# An antibody Fv against the sulfur reduction protein DsrE

An asparagine on a helix of bacterial DsrE was the most distinctive residue of this site, cradled by the backbone of an antibody loop. Beside it lay a hydrophobic patch and an acidic stretch leading into a strand. Every structure and outcome described here was computed, and none was measured.

Target sequence: MNVLFIISSDDGETIYNAMRLANVAVKKGDEVRVFMLGKGVLFERAGSEPFDVMGQINQFEGDFYV

Starting Fv, heavy and light chains: VH: EVQLVESGGGLVQPGGSLRLSCAASGFESELKPMSWVRQAPGKGPEWVANIGIFGGGIHYVDSVKGRFTISRDNAKNSLYLQMNSLRAEDTAVYYCARGKGSRRLFYYWGQGTLVTVSS VL: DIQMTQSPSSLSASVGDRVTVTCRASEFISNDLNWYQQKPGKAPKVLIYAADKLESGVPSRFSGSGSGTDFTLTISSLQPEDFATYYCQQYYDDSWTFGQGTKLEIK

This is the structural model for those sequences.
Amino acid sequence: MNVLFIISSDDGETIYNAMRLANVAVKKGDEVRVFMLGKGVLFERAGSEPFDVMGQINQFEGDFYV
Amino acid sequence: EVQLVESGGGLVQPGGSLRLSCAASGFESELKPMSWVRQAPGKGPEWVANIGIFGGGIHYVDSVKGRFTISRDNAKNSLYLQMNSLRAEDTAVYYCARGKGSRRLFYYWGQGTLVTVSS
Amino acid sequence: DIQMTQSPSSLSASVGDRVTVTCRASEFISNDLNWYQQKPGKAPKVLIYAADKLESGVPSRFSGSGSGTDFTLTISSLQPEDFATYYCQQYYDDSWTFGQGTKLEIK
């Protein structure tokens, strides 16, 4: 299955959970693309405990676009 | 056209150090995890290290932990392997590699750079 | 680490033959197995992923099968360009282990 995530929020919990779902989809065998757009380009500063945004992004094995 | 080009291999004595580089070009704007894979003469490939898209999520094969450091510079489209405390058993052709799509595999490979560790 | 054992270590065959290569994992790896082809002086090339899925651009004479611990690569009608070394590689865990290879030689 082909799955596209478009992330336009700078909310850390939202980005974290979107990326967690993207990682689950990859493990299920889906072809996953993630696009960071708008406020989503602020993802590097969006995380805070317990929302390790960059941890989820660094384990992502699909195609990641900024 | 997609290319991965390794450099920095050579002859070094046991205990020595080398720094390998891999220049990537021709990829679209997507970011992907990257790996070093080595192949000793007459042997099968051995995965060495992997690094996530922004430099986290790093993993090593047990035989190189504490001696090798993988890193990347996305602005330069480059991957690095700092190899310290080299041993004869580290002698191999070293490849940089990455996947394609969402598949866990090594689809793109460079030509490799030879590292020889001997007295 | 999950060990990957290939059989046979080498094989002689003629153009047109049906060839089968096996790979056994030391523990359950589901279908998390790739097959690669490597010719002398070149990097490996992906043939099969997810045990049985043919990579784009790979001839349909190549096929893969198996799950769990026992896997098979088959070449239905051997061509001159198929003489190479074949490797399996598991990705079930983070060790990414390759088999030792099967060298396929011209008879």
């Amino acid at each position: 299955m082909n799955v596209l995530f478009i992330i336009s929020s700078d909310d850390g919990e939202t980005i974290y959970n979107a990326m967690r779902l993207a990682n689950v989809a990859v493990k299920k065998g889906d072809e996953v693309r993630v696009f960071m757009l708008g406020k989503g380009v602020l993802f590097e500063r969006a995380g805070s405990e317990p929302f390790d945004v960059m941890g989820q992004i660094n384990q992502f094995e699909g195609d990641f676009y900024v | 056209e997609v290319q991965l080009v390794e450099s920095g291999g050579g002859l070094v004595q046991p205990g020595g150090s080398l720094r390998l580089s891999c220049a990537a070009s021709g990829f679209e704007s997507e970011l992907k995890p990257m790996s070093w894979v080595r192949q000793a003469p007459g042997k099968g490939p051995e995965w060495v290290a992997n690094i996530g898209i922004f430099g986290g999520g790093i993993h090593y094969v047990d035989s190189v932990k504490g001696r090798f450091t993988i890193s990347r510079d996305n602005a330069k489209n480059s991957l690095y392997l700092q190899m310290n405390s080299l041993r004869a058993e580290d002698t191999a052709v070293y490849y940089c590699a990455r996947g394609k799509g969402s598949r866990r595999l090594f689809y793109y490979w460079g030509q490799g750079t030879l590292v020889t560790v001997s007295s | 680490d999950i060990q990957m054992t290939q059989s046979p270590s080498s094989l002689s065959a003629s153009v047109g033959d049906r060839v089968t290569v096996t790979c056994r994992a030391s523990e359950f790896i589901s279908n998390d197995l790739n097959w690669y082809q490597q010719k002398p002086g070149k990097a490996p090339k992906v043939l099969i992923y997810a045990a049985d899925k043919l990579e784009s651009g790979v001839p349909s004479r190549f096929s893969g099968s198996g799950s769990g611990t026992d896997f098979t690569l088959t070449i239905s009608s051997l061509q001159p360009e198929d003489f190479a070394t074949y490797y399996c590689q598991q990705y079930y865990d983070d060790s990414w282990t390759f088999g030792q290879g099967t060298k396929l030689e011209i008879k």

Numbering is sequential along each chain. The asparagine was target N58, hydrogen-bonded by the backbone of heavy-chain residues 53 to 56 in CDR-H2. Heavy-chain F54 rested on target F43, M54, I57 and F64, while CDR-H1 followed target E61 to Y65 and CDR-H3 reached target V26, E31, V32 and E61. No light-chain residue made a steady contact, and all swaps were in the heavy chain.

## The edges of the three loops

Trial 1 combined heavy-chain G52A and G101L, and predicted affinity was far lower. The glycines had only grazed the target, G52 near N58 and G101 near E31 and E61 to D63. The variant could not be placed reliably, perhaps because these positions needed glycine's small size or backbone freedom.

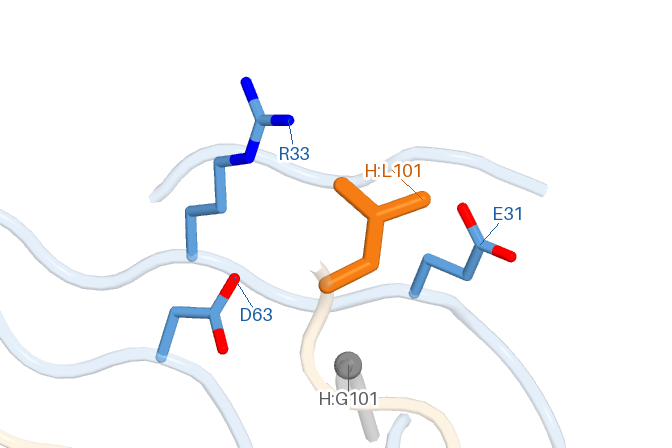
Heavy-chain G101L near target E31, R33 and D63, with the old side chain gray, the new one orange and target residues blue. In every panel, a dashed line is a polar contact in that particular model; a bond that most other predictions lack is treated as absent in the text.

In trial 2, heavy-chain S29N with S102D was strongly disfavored by the calculation. S29 had been peripheral, but S102 had packed against target V26 and E31 and hydrogen-bonded to E31 and the V32 backbone. No dependable complex emerged; an aspartate may have been repelled by this acidic neighborhood.

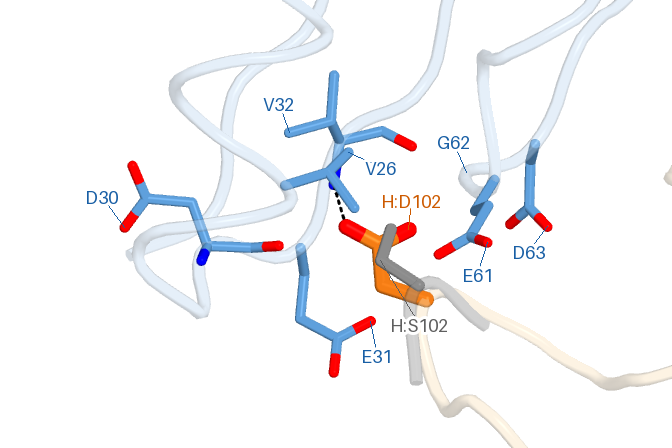
Heavy-chain S102D among target V26, D30, E31 and V32.

Heavy-chain G52D and G101S, in trial 3, scored far below the starting design. D52 now pressed against target N58, heavy-chain I53 lost its backbone hydrogen bond to that residue, and S101 remained marginal. A side chain at 52 plausibly crowded the asparagine.

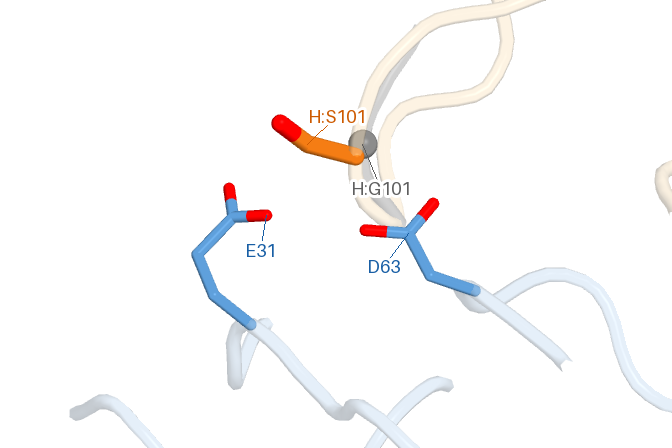
Heavy-chain G101S beside target E31 and D63.

Trial 4 paired heavy-chain K32D with G52F and was predicted to be severely damaging. K32 had formed a salt bridge with target D63 and a hydrogen bond to the E61 backbone. The new binding mode was uncertain, but either reversing that charge or putting a ring beside target N58 could have been responsible.

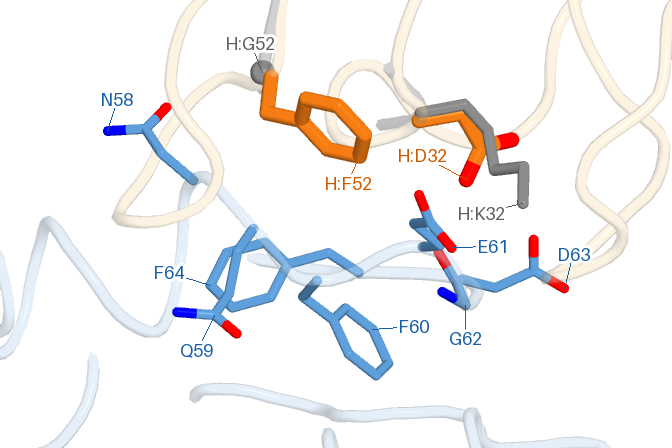
Heavy-chain K32D and G52F laid onto the earlier design's pose, along target N58 to F64.

## The CDR-H2 turn and the helix

With heavy-chain E30H and G56P in trial 5, predicted affinity was lower. H30 kept the glutamate's packing on target D63 and Y65 and added a hydrogen bond to D63. However, proline has no backbone NH to donate, and the bonds to target N58 vanished at heavy-chain 53, 55 and 56. Heavy-chain L31 also stopped packing on target F64.

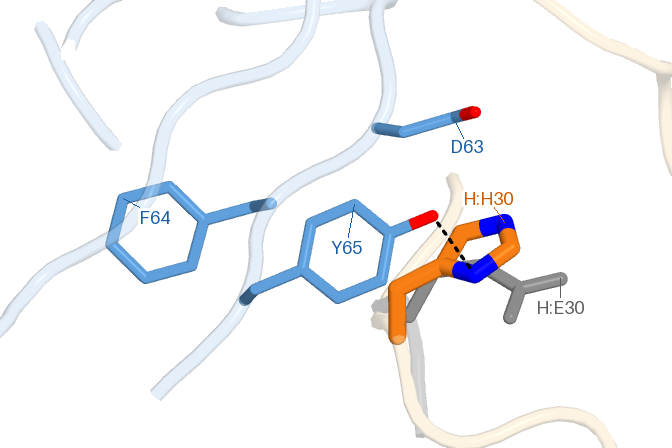
Heavy-chain E30H beside target D63, F64 and Y65.

Trial 6, heavy-chain F54P plus R103L, was expected to give a weaker binder. P54 still touched target F43 and M54 but no longer reached I57 or F64, and heavy-chain 54 to 56 lost their bonds to target N58. Heavy-chain I53 gained packing on target F60. Position 103 hardly met the target either way, making proline the likelier cause.

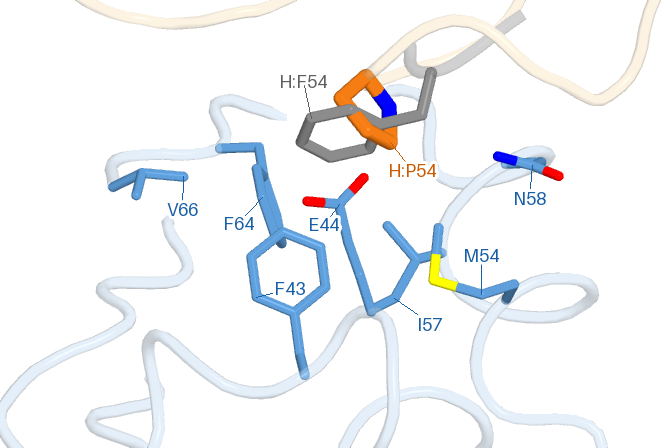
Heavy-chain F54P facing target F43, M54, I57, N58 and F64.

The calculation heavily disfavored heavy-chain K32V and G56D in trial 7. No trustworthy placement was found. Valine could not replace the lysine's salt bridge to target D63, and aspartate may have strained the turn around target N58.

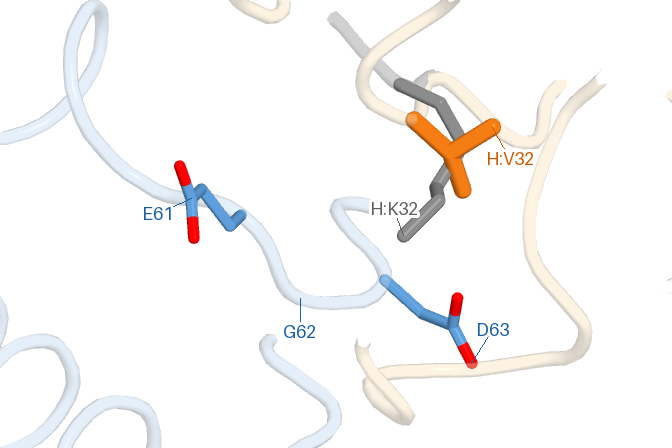
Heavy-chain K32V near target E61, G62 and D63.

## CDR-H1 along the acidic stretch

Trial 8 introduced heavy-chain L31Y and P33L, which were predicted to be tolerated, with little net change. Y31 gave up leucine's backbone hydrogen bond with target F64 but extended its packing to V66; L33, like proline, lay against target E61. Heavy-chain E28 and S29 gained hydrogen bonds to the target strand while E30 and K32 lost packing, so gains and losses may have cancelled.

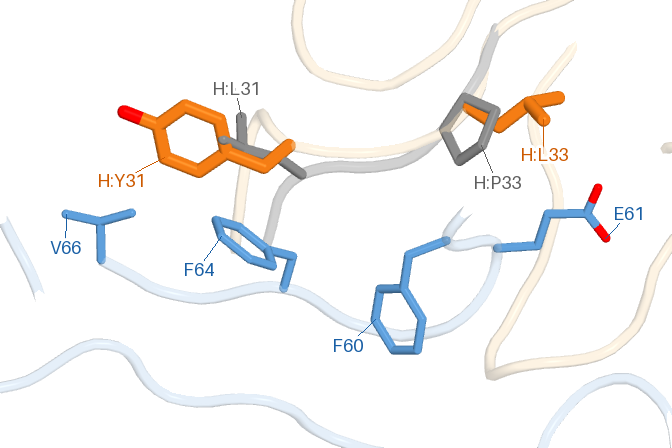
Heavy-chain L31Y and P33L with target F60, E61, F64 and V66.

Heavy-chain L31I and K32R scored about level with the starting design in trial 9. I31 kept the backbone bond with target F64 but lost the packing. R32 preserved the salt bridge to target D63 and bonded to the backbone of G62 as well as E61, suggesting that either long, positive side chain could serve. Neither swap was kept.

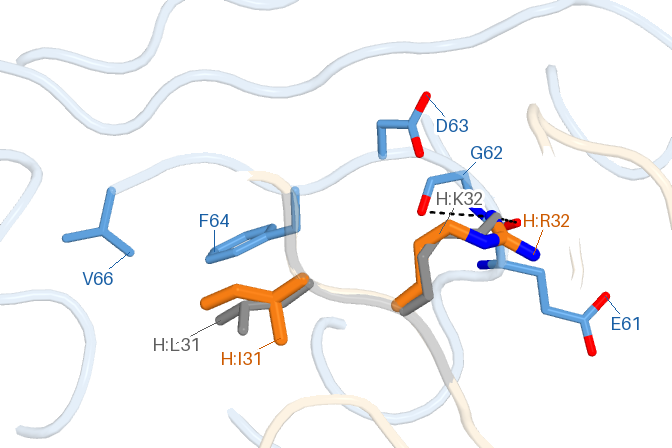
Heavy-chain L31I and K32R along target E61 to F64 and V66.

In trial 10, heavy-chain E30W and P33R were predicted to be advantageous, and the pair became part of the best design so far. Proline had merely packed on target E61; R33 added a salt bridge to it, packing on F60 and a hydrogen bond to the N58 backbone. W30 abandoned the glutamate's contacts with target D63 and Y65, and heavy-chain L31 lost its backbone bond with F64. Arginine offered the clearer explanation, although removing an acid near target D63 might also have helped.

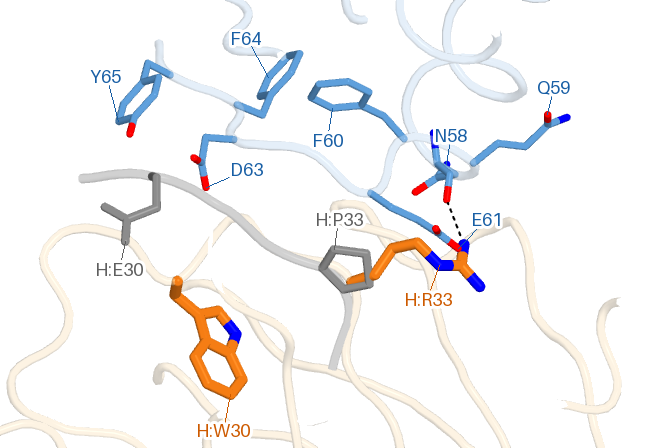
Heavy-chain E30W and P33R with target N58, F60, E61, D63 and Y65.

Trial 11 added heavy-chain K32V and G55I, and scored far below this new design. The model found no convincing complex. Valine again removed the charge facing target D63, while isoleucine put a branched side chain where glycine's backbone had bonded to target N58.

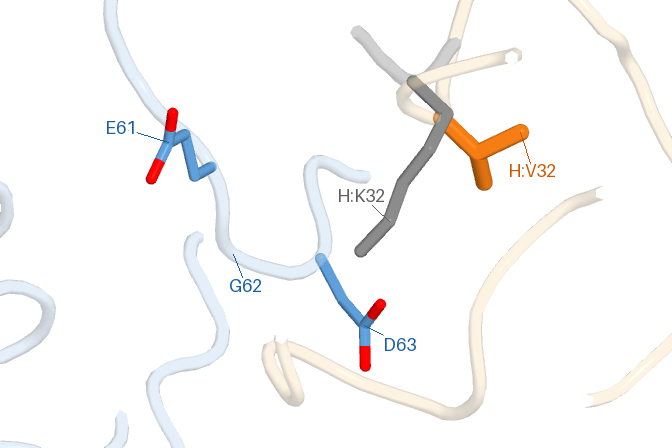
Heavy-chain K32V facing target E61, G62 and D63.

## The hydrophobic patch and its surroundings

For heavy-chain L31Y with F54L, in trial 12, predicted affinity was higher, and both swaps were carried forward. L54 retained target F43, M54, I57 and the N58 bond but let go of F64. Y31 covered target F64 and, unlike leucine, V66, while heavy-chain S29 engaged the strand and I53 regained target I57. Since L31Y had appeared in a neutral pair earlier, any benefit from it may have depended on its neighbors.

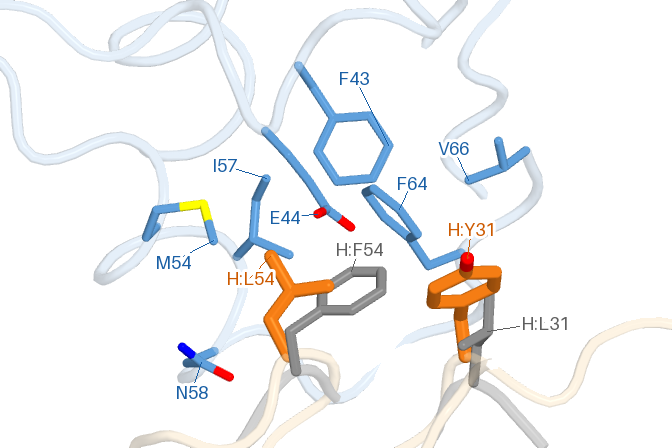
Heavy-chain L31Y and F54L against target F43, M54, I57, F64 and V66.

Heavy-chain G52R and L54A made trial 13 a much weaker binder by prediction. R52 gained packing on target N58, a bond to the Q59 backbone and a salt bridge with E61. Yet A54 no longer covered target F43, M54 or I57, and heavy-chain G55 lost its bond to N58. The new polar contacts apparently could not offset an uncovered patch and a disturbed turn.

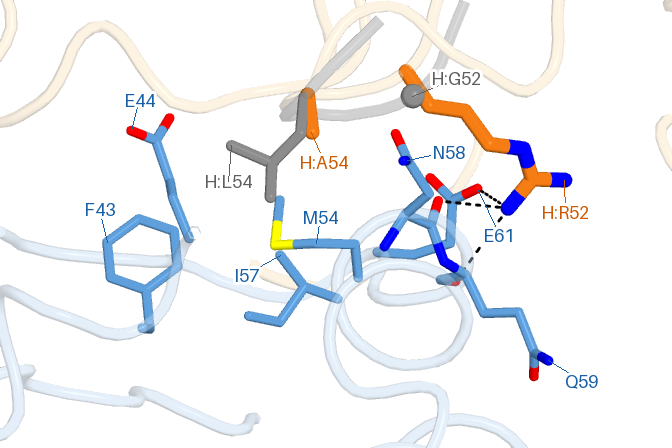
Heavy-chain G52R and L54A with target F43, M54, I57, N58, Q59 and E61.

Trial 14, with heavy-chain Y31A and G55A, was disfavored by the calculation. A31 still touched target F64 but fell short of V66, and A55 kept its backbone bond to target N58. Lost hydrophobic cover was the visible difference, though strain from replacing glycine could not be excluded.

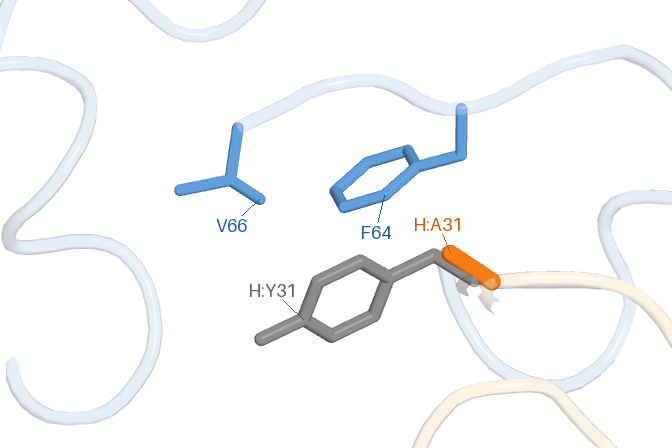
Heavy-chain Y31A beside target F64 and V66.

Heavy-chain I53V and S102V were predicted to be damaging in trial 15. The shorter V53 lost target F60 while keeping I57, F64 and the N58 bond. V102 added packing on target D30 but, lacking a hydroxyl, lost serine's bond to the V32 backbone. Either loss could have mattered.

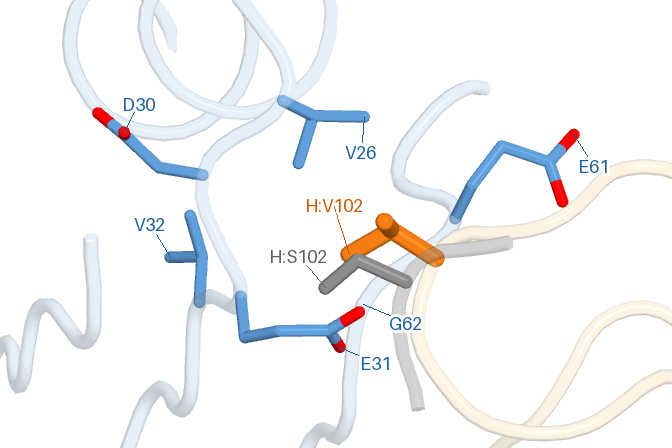
Heavy-chain S102V among target V26, D30, E31 and V32.

In trial 16, heavy-chain G55I and S102K scored far below the best design so far. The variant had no reliable position on the target. Lysine might seem suited to target D30 and E31, but it may have been too long for serine's niche, and isoleucine may have distorted the turn at target N58.

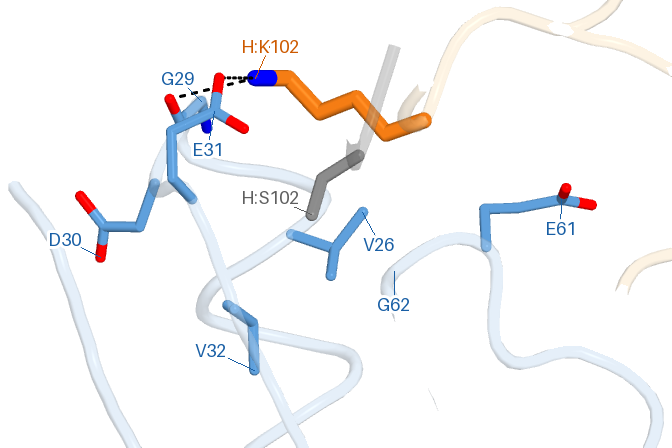
Heavy-chain S102K near target V26, D30, E31 and V32.

Trial 17 brought heavy-chain I53P and L54F, was expected to give a stronger binder, and became the best design so far. The restored phenylalanine reached target F64 again. P53 packed on target I57 and N58, giving up isoleucine's contacts with F60 and F64 and its backbone bond to N58. Heavy-chain R33 lost its salt bridge with target E61 and regained a bond to the N58 backbone. Proline may have stiffened the loop usefully, but neither swap was tested alone.

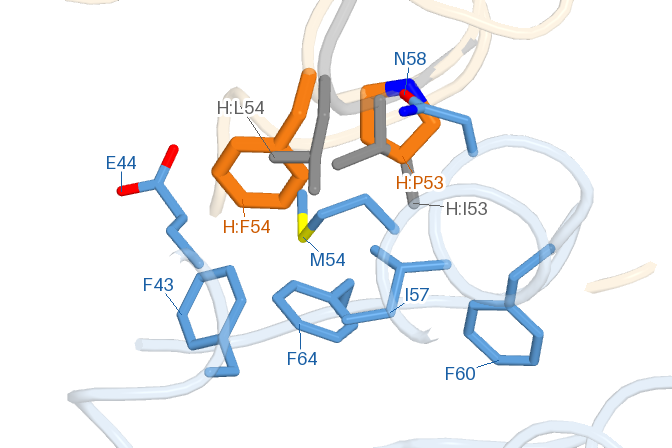
Heavy-chain I53P and L54F with target F43, M54, I57, N58, F60 and F64.

With heavy-chain F54Y and S102G in trial 18, predicted affinity was much lower. Y54 kept phenylalanine's contacts and added target E44, while heavy-chain Y31 lost target V66. G102 only brushed the surface that serine had packed against and hydrogen-bonded to. That loss probably contributed, although tyrosine's hydroxyl may also have been unwelcome.

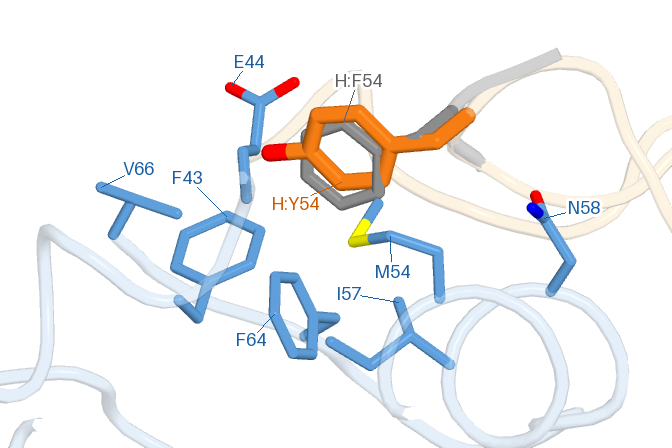
Heavy-chain F54Y with target F43, E44, M54, I57 and F64.

## The whole interface

The overall best design came from trial 17 and carried heavy-chain E30W, L31Y, P33R and I53P. It scored far above the start, with a confidently predicted interface.

Final Fv: VH: EVQLVESGGGLVQPGGSLRLSCAASGFESWYKRMSWVRQAPGKGPEWVANIGPFGGGIHYVDSVKGRFTISRDNAKNSLYLQMNSLRAEDTAVYYCARGKGSRRLFYYWGQGTLVTVSS VL: DIQMTQSPSSLSASVGDRVTVTCRASEFISNDLNWYQQKPGKAPKVLIYAADKLESGVPSRFSGSGSGTDFTLTISSLQPEDFATYYCQQYYDDSWTFGQGTKLEIK

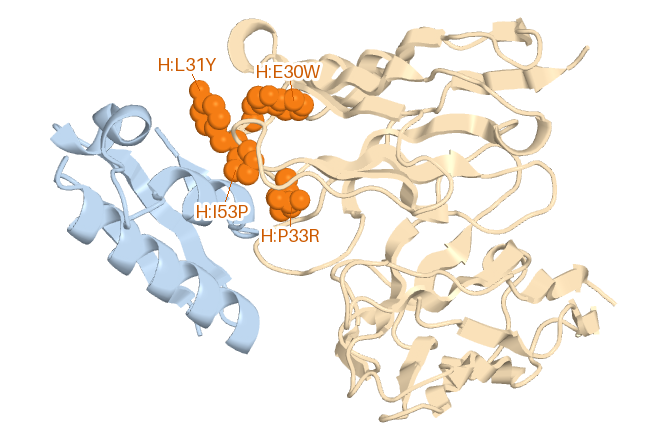
The final complex, with the target pale blue, the binder pale orange and side chains that differ from the start as orange spheres.

Because swaps came in pairs, preferences at single positions remain inferences. The predictions favored a large hydrophobic side chain at heavy-chain 54, phenylalanine or leucine, over target F43, M54 and I57, and tyrosine at heavy-chain 31 over target F64 and V66. They favored lysine or arginine at heavy-chain 32 for target D63, arginine at 33 beside target N58 and E61, and serine at 102, small and able to bond to the target V32 backbone.

Around target N58, the predictions favored backbone hydrogen bonds from heavy-chain 54 to 56, with glycines at 52, 55 and 56 and room for proline at 53. They disfavored variants that replaced those glycines or heavy-chain G101, put proline or alanine at 54, removed the positive charge at 32, or replaced the serine at 102.